Student: The target is a response regulator receiver domain-containing protein from Actinomycetes.

Target sequence: MTLRILLADDQELVRTGLRTLCEREGDSTVIAEAADGHQAVALARAHRPEVVLMDLRLPGMDGITATRRILAEARDAIAPADS

Starting antibody Fv: VH: QVQLQQSGADLVRPGASVKLSCTASGFSITDDFMHWVKQRPEQGLEWIGRILPRRGEIKYAPKFQDKATLTADTSSNTAYLQLSSLTSEDTAVYYCGRDSILDSWGQGTTLTVSS VL: DIVMTQSQKLMSTSVGDRVSITCKASQIVVELVAWYQQKPGQSPKPLIYLADIRHTGVPDRFTGSGSGTDFTLTINNVQSDDLADYFCLQSLKLPYTFGAGTKLELK

Predicted structure:
Amino acid sequence: MTLRILLADDQELVRTGLRTLCEREGDSTVIAEAADGHQAVALARAHRPEVVLMDLRLPGMDGITATRRILAEARDAIAPADS
Amino acid sequence: QVQLQQSGADLVRPGASVKLSCTASGFSITDDFMHWVKQRPEQGLEWIGRILPRRGEIKYAPKFQDKATLTADTSSNTAYLQLSSLTSEDTAVYYCGRDSILDSWGQGTTLTVSS
Amino acid sequence: DIVMTQSQKLMSTSVGDRVSITCKASQIVVELVAWYQQKPGQSPKPLIYLADIRHTGVPDRFTGSGSGTDFTLTINNVQSDDLADYFCLQSLKLPYTFGAGTKLELK
């Protein structure tokens, strides 16, 4: 069963690297990418990912605030991004 | 309190260049998107582009890619919009805005390009 | 580019009424829609973000709703201070694009 992952990081290169790592493991798929905390919240609502890799320093809404809002709106597990 | 203070009104000749400024107080522009928006009475609001100073990342609307240059000086907490090869179509009010949802706006700078 | 269409350019209302201003996106924008109020000679003032979240200090009579492509700003119990232009913005896809605006005026 493939885990559905949302990547939230303001750096495109970091997101590309994380996508490669997640998808080469064979058990995860990156279904959406967000460049800021507002996008992370909206895309989590729309795609209902099982895991969110969230950078804490996002422009606009920071990653902590975005995580709290996502958790309030969903019951799925959310894991912080390790960057 | 968050404020964006823009430079004063400017009157310029066609063909010239102008550099508009937006100085922030109450937050650091280093870690935030700083946006520029053009407003003309009958054409509404047009997004010009944004800069993320920490990364040096700049994105432009295609329409403005050869017209506008965004820069920032984090030491003075100031974002800049440079407009080149001015024409009457560049006569407008220009706003700067903060973050991905434009939750703070400057007071606007009126630019007049006289023929 | 995503086109944000506000089909009503002008709406006439009375104090105390309920008004709904619509904005339709040419593509799905999920909930990345914001609403702004602008009075003559002033910069836009943020009202709503993420389609339905009020900005700090915005009265409860302003509500946002919608998702995907169809979005609505509702003003309950309209006050004379609410007479202004209202714009939507999508921020999912670059370039960011605004609706052309809806002017709210008193009958």

Tutor: Every structure and outcome here is a computed prediction, unconfirmed by experiment.

Student: Numbering each chain sequentially, the first step swaps heavy p.Leu52Asp and light p.Val30Tyr. The leucine rests against target Asp10, the valine against target Ala42 and Ala46. Harmful or helpful?

Tutor: Neither, by prediction, so the parent sequence stays. Light Tyr30 reaches target Leu43 and Ala46 and hydrogen-bonds to His47, while heavy Asp52 puts a negative charge beside target Asp10. A gain and a penalty may cancel.

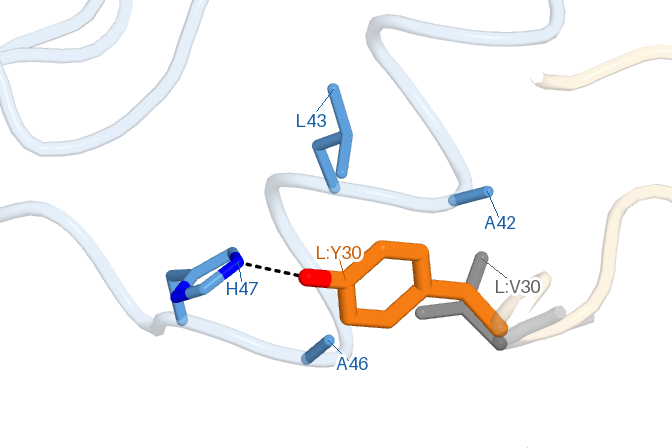
Light p.Val30Tyr, old side chain gray and new orange, with target Ala42, Leu43, Ala46 and His47 in blue. Dashes in these pictures mark polar contacts in a single prediction; a bond that most other predictions lack is treated as absent in the text.

Student: Heavy Asp31 salt-bridges target Arg57, and light Tyr49 lies against target His38. Do heavy p.Asp31Thr and light p.Tyr49Leu hold the target more firmly than the parent sequence?

Tutor: No, less firmly in the prediction, with no reliable pose. Losing the charge or the aromatic ring could be responsible.

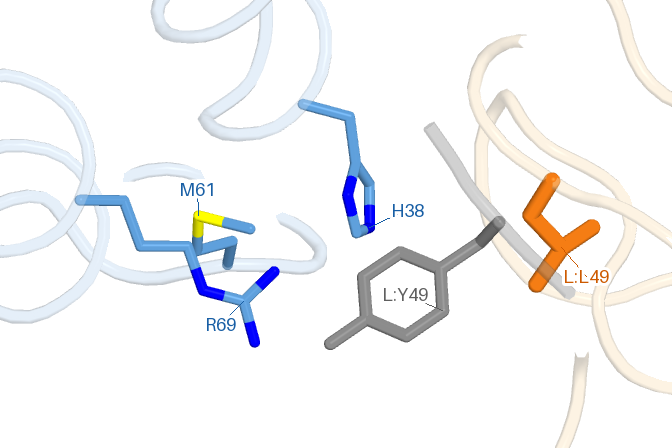
Light p.Tyr49Leu with target His38, Met61 and Arg69.

Student: Heavy Ser100 touches target Asp36 and hydrogen-bonds to His38, while light Glu31 meets target Arg45. Is heavy p.Ser100Gln with light p.Glu31Arg a gain-of-binding variant?

Tutor: No, it is predicted to lose binding badly, and its placement is uncertain. Glutamine may be too large, and the new arginine may repel target Arg45.

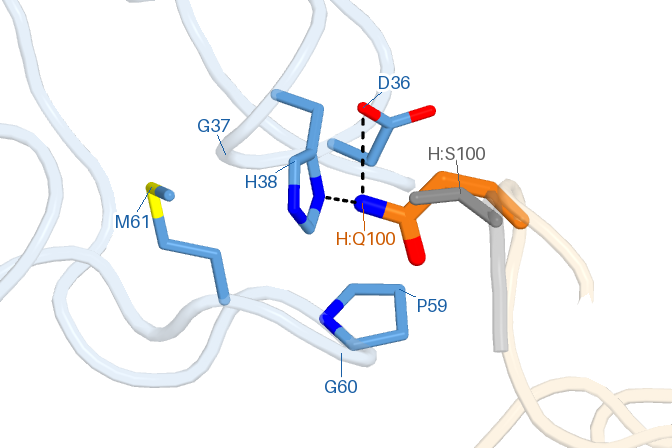
Heavy p.Ser100Gln with target Asp36, His38 and their neighbors.

Student: Heavy Arg55 salt-bridges target Asp10 and touches Gln11. What is your verdict on heavy p.Arg55Val with light p.Val30Ala, opposite the target's two alanines?

Tutor: Neither help nor hindrance, as modelled. Heavy Val55 keeps only target Gln11, and light Ala30 just grazes the alanines. A new salt bridge from light Glu31 to target Arg45 may compensate.

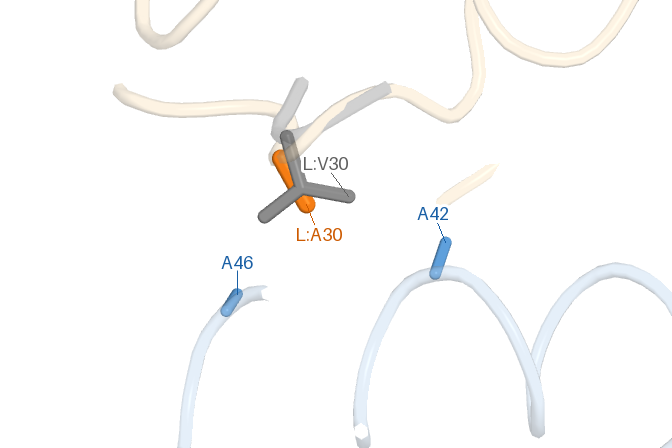
Light p.Val30Ala with target Ala42 and Ala46.

Student: Back at the residues facing target Asp36, His38 and Arg45, are heavy p.Ser100Thr and light p.Glu31Asp likely to gain or lose affinity?

Tutor: Likely neither; predicted affinity holds. Heavy Thr100 hydrogen-bonds to target Asp36 instead of His38, and light Asp31 salt-bridges target Arg45. Both swaps preserve the original chemistry, which probably explains the tolerance.

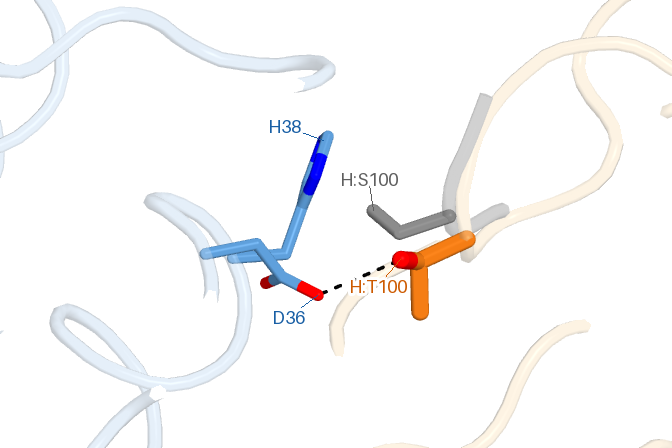
Heavy p.Ser100Thr with target Asp36 and His38.

Student: Heavy p.Asp31Met and p.Ser100Ile replace the partners of target Arg57 and His38. Do they do anything to binding?

Tutor: Yes, they weaken predicted binding greatly, leaving no dependable pose. Both trade polar groups for greasy ones, probably a poor match for these polar target residues.

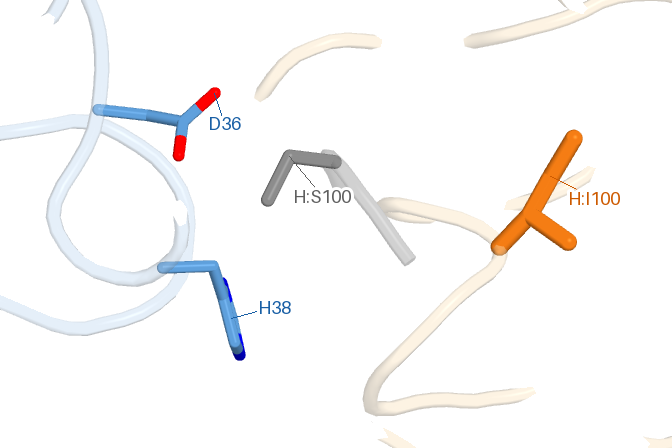
Heavy p.Ser100Ile laid onto the parent's pose, with target Asp36 and His38.

Student: Heavy Arg54 and Arg55 both salt-bridge target Asp10, and Arg54 also lies against the like-charged target Arg57. Are heavy p.Arg54Gly and p.Arg55Tyr harmful or helpful?

Tutor: Harmful, the prediction suggests, and the pose is unresolved. Valine at heavy 55 is tolerated with Arg54 present, so removing both positive charges may be too much. Glycine could also loosen the loop.

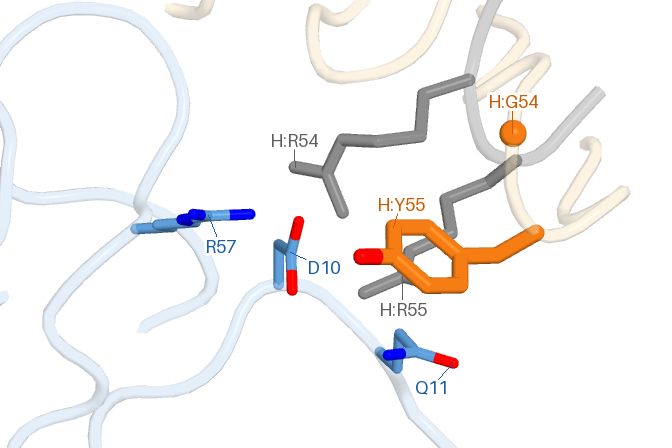
Heavy p.Arg54Gly and p.Arg55Tyr with target Asp10, Gln11 and Arg57.

Student: Heavy Asp99 touches target Gly60, and light Ser91 has a backbone hydrogen bond with target Gln39. Do heavy p.Asp99Asn and light p.Ser91Asn bind more firmly?

Tutor: No, about as firmly, by prediction. Light Asn91 keeps that bond, plausibly because it depends little on the side chain. Heavy Asn99 only brushes target Gly60, and heavy Ser100 loses its contacts at no evident cost.

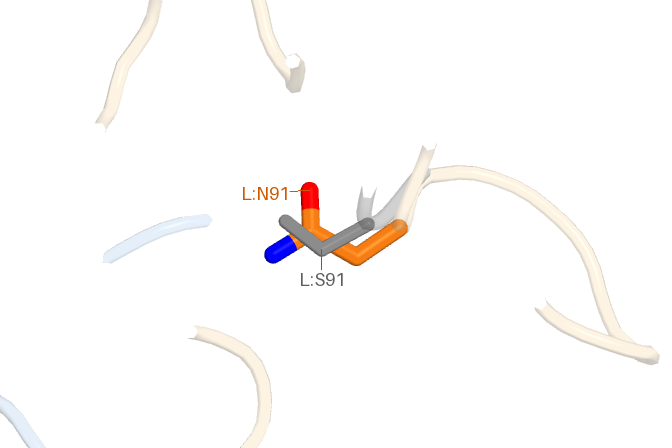
Light p.Ser91Asn, with no target residue close enough to draw.

Student: Is heavy p.Arg55His with p.Asp99Ser, at the contacts with target Asp10, Gln11 and Gly60, a gain-of-binding variant?

Tutor: Yes, it gains predicted binding and becomes the parent sequence. Heavy His55 hydrogen-bonds to target Asp10 and still touches Gln11, while heavy Ser99 has no lasting contact. Heavy Ser100 and light Leu50 lose hydrogen bonds, so the contacts don't explain the gain.

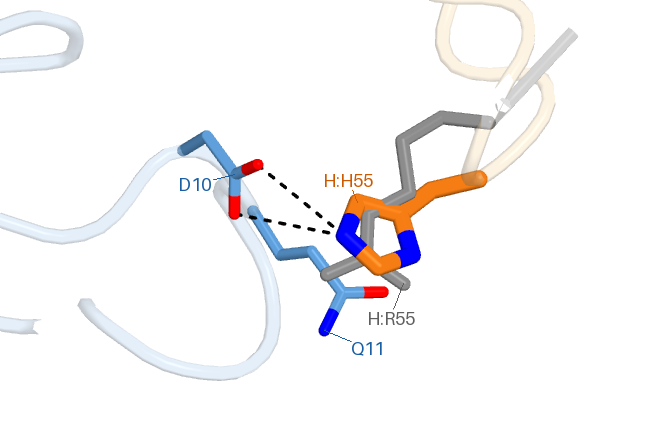
Heavy p.Arg55His with target Asp10 and Gln11.

Student: Heavy Ser28 has no stable contact, and heavy Phe33 sits against target Pro59. Your verdict on heavy p.Ser28Thr and p.Phe33Tyr?

Tutor: No real help or hindrance is predicted, so neither is kept. Heavy Thr28 also makes no lasting contact, and Tyr33 still covers target Pro59, which either ring seems to suit.

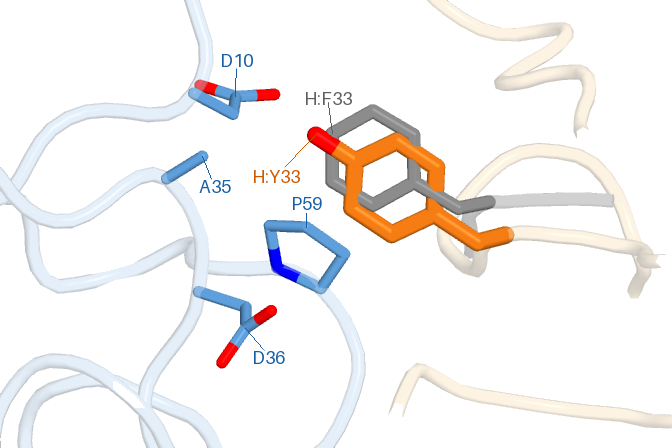
Heavy p.Phe33Tyr with target Asp10, Ala35, Asp36 and Pro59.

Student: Next come heavy p.Phe33Tyr, p.Leu52Tyr and p.His55Arg, with light p.Val30Ile. The old residues touch target Pro59, Asp10, Gln11, Ala42 and Ala46. Is affinity likely to rise or fall?

Tutor: It is predicted to rise, and all four enter the parent sequence. Heavy Tyr52 hydrogen-bonds to target Asp10 and joins heavy Tyr33 against target Pro59, with Tyr33 also reaching target Asp36. Heavy Arg55 regains its salt bridge, and light Ile30 meets target Ala42 and Leu43. Tyrosine's ring and hydroxyl plausibly suit a proline beside an acid, though no swap is isolated.

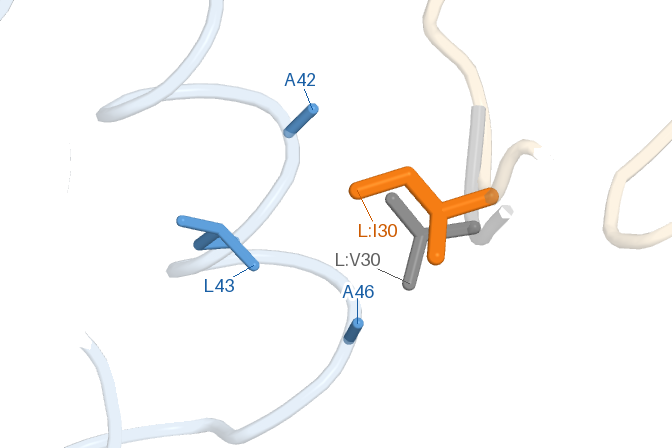
Light p.Val30Ile with target Ala42, Leu43 and Ala46.

Student: Consider heavy p.Glu57Lys and p.Ser100Arg with light p.Glu31Trp and p.Leu32Tyr. Heavy Glu57 has no regular partner, Ser100 bonds to target His38, light Glu31 touches target Arg45, and light Leu32 nestles against target His38, Gln39 and Ala42. Does binding change?

Tutor: Yes, predicted binding weakens sharply, with no trustworthy pose. Three bulkier side chains may crowd this target helix.

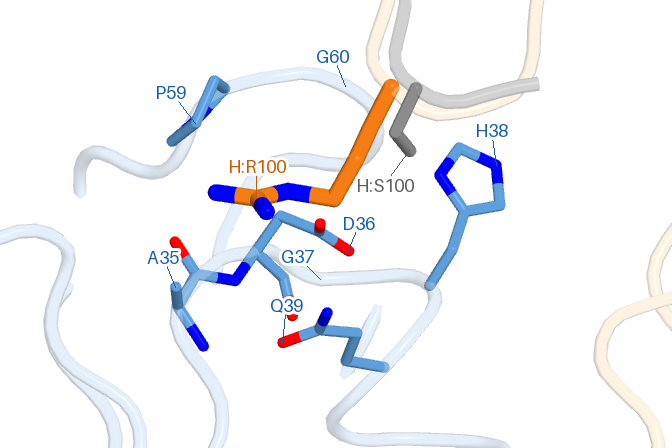
Heavy p.Ser100Arg laid onto the parent's pose, with target Asp36, His38 and their neighbors.

Student: What about heavy p.Arg55His and p.Ile101His with light p.Glu31Gln and p.Leu32His? Heavy Ile101 touches target His38, and the others contact target Asp10, Gln11, Arg45 and the patch around His38. Harmful or helpful?

Tutor: Very harmful in the prediction, and no pose is convincing. Heavy His55 appears in an earlier improvement, so I suspect the lost aliphatic packing around target His38.

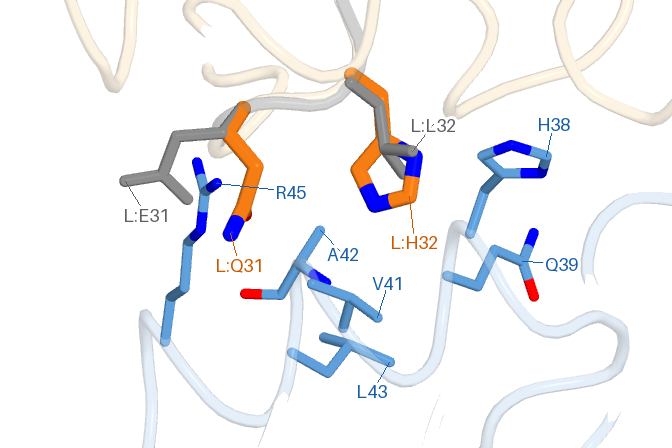
Light p.Leu32His and p.Glu31Gln laid onto the parent's pose, with target His38, Arg45 and their neighbors.

Student: Heavy Arg55 pairs with target Asp10, and heavy Ser99 now skims target His38 and Gly60. Do heavy p.Arg55Phe and p.Ser99Ala bind more firmly?

Tutor: No, less firmly, as computed. Heavy Phe55 touches target Asp10 and Gln11 without a salt bridge, and Ala99 only grazes target Gly60. Heavy Ser100 loses its hydrogen bond, and heavy Glu57 nears the like-charged target Glu12. The valine variant tolerates losing that bridge, so ring bulk or these other shifts may matter.

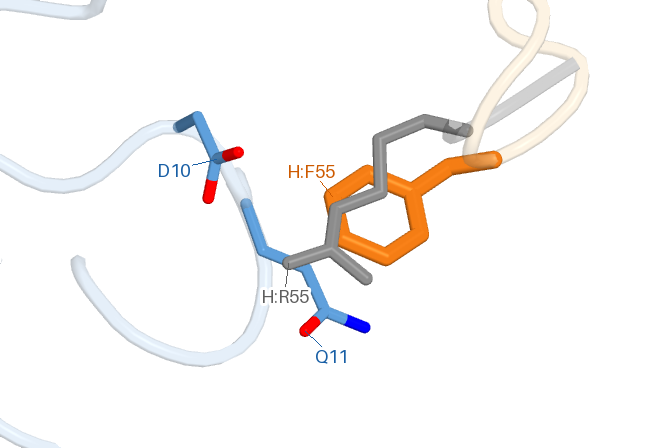
Heavy p.Arg55Phe with target Asp10 and Gln11.

Student: Heavy Pro53 has no consistent contact, and light Glu31 leans on target Arg45. Is heavy p.Pro53Ile with light p.Glu31Gln a gain-of-binding variant?

Tutor: Yes, it gains predicted binding, and both swaps are kept. Light Gln31 adds a hydrogen bond to target Arg45. Heavy Ile53 still has no steady partner but might reshape its loop, so the credit cannot be assigned.

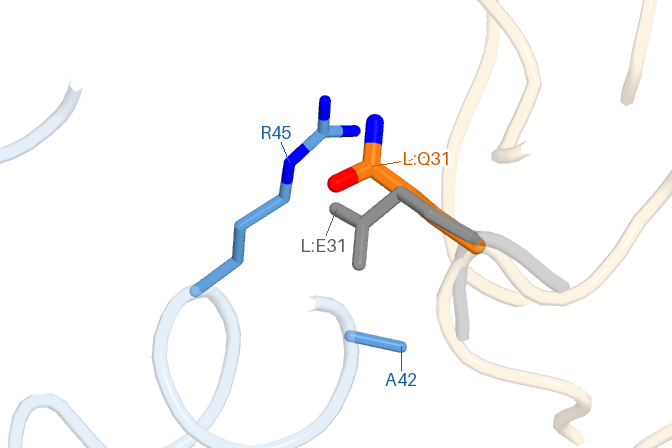
Light p.Glu31Gln with target Ala42 and Arg45.

Student: Which design is best overall?

Tutor: This one, carrying heavy p.Phe33Tyr, p.Leu52Tyr, p.Pro53Ile and p.Asp99Ser with light p.Val30Ile and p.Glu31Gln. It is predicted to bind far better than the start, with moderate confidence in the interface.

Final sequence: VH: QVQLQQSGADLVRPGASVKLSCTASGFSITDDYMHWVKQRPEQGLEWIGRIYIRRGEIKYAPKFQDKATLTADTSSNTAYLQLSSLTSEDTAVYYCGRSSILDSWGQGTTLTVSS VL: DIVMTQSQKLMSTSVGDRVSITCKASQIVIQLVAWYQQKPGQSPKPLIYLADIRHTGVPDRFTGSGSGTDFTLTINNVQSDDLADYFCLQSLKLPYTFGAGTKLELK

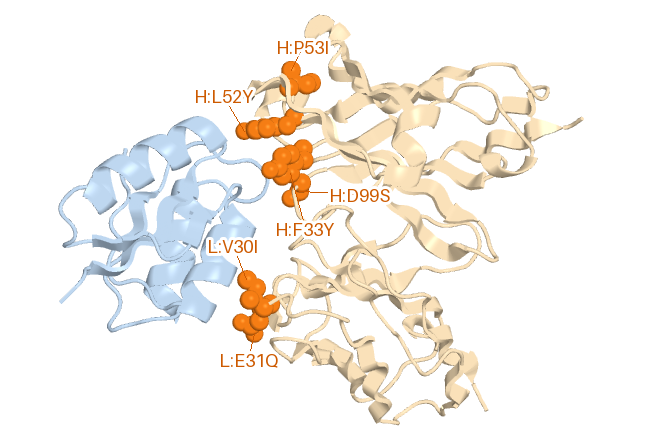
The final complex, target pale blue and binder pale orange, with side chains that differ from the start as orange spheres.

Student: What does this target want from a binder?

Tutor: At the target's loops, the predictions favor heavy Arg54 and Arg55 against target Asp10, tyrosines at heavy 33 and 52 over target Pro59, and heavy Asp32 bonding to the backbone of target Gly60. Heavy 100, beside target Asp36 and His38, suits a small side chain with a hydroxyl.

Along the target helix from His38 to Ala46, they favor hydrophobic packing from heavy Ile101 and light Ile30, Leu32, Tyr49 and Leu50. Target Arg45 suits an amide or acid at light 31, alongside light Asp52.

They disfavor bulky or greasy residues at heavy 100, arginine or tryptophan at light 31, rings at light 32, replacing heavy Asp31, and removing both arginines facing target Asp10. Each warning comes from combined swaps, so the blame on any single residue remains an inference.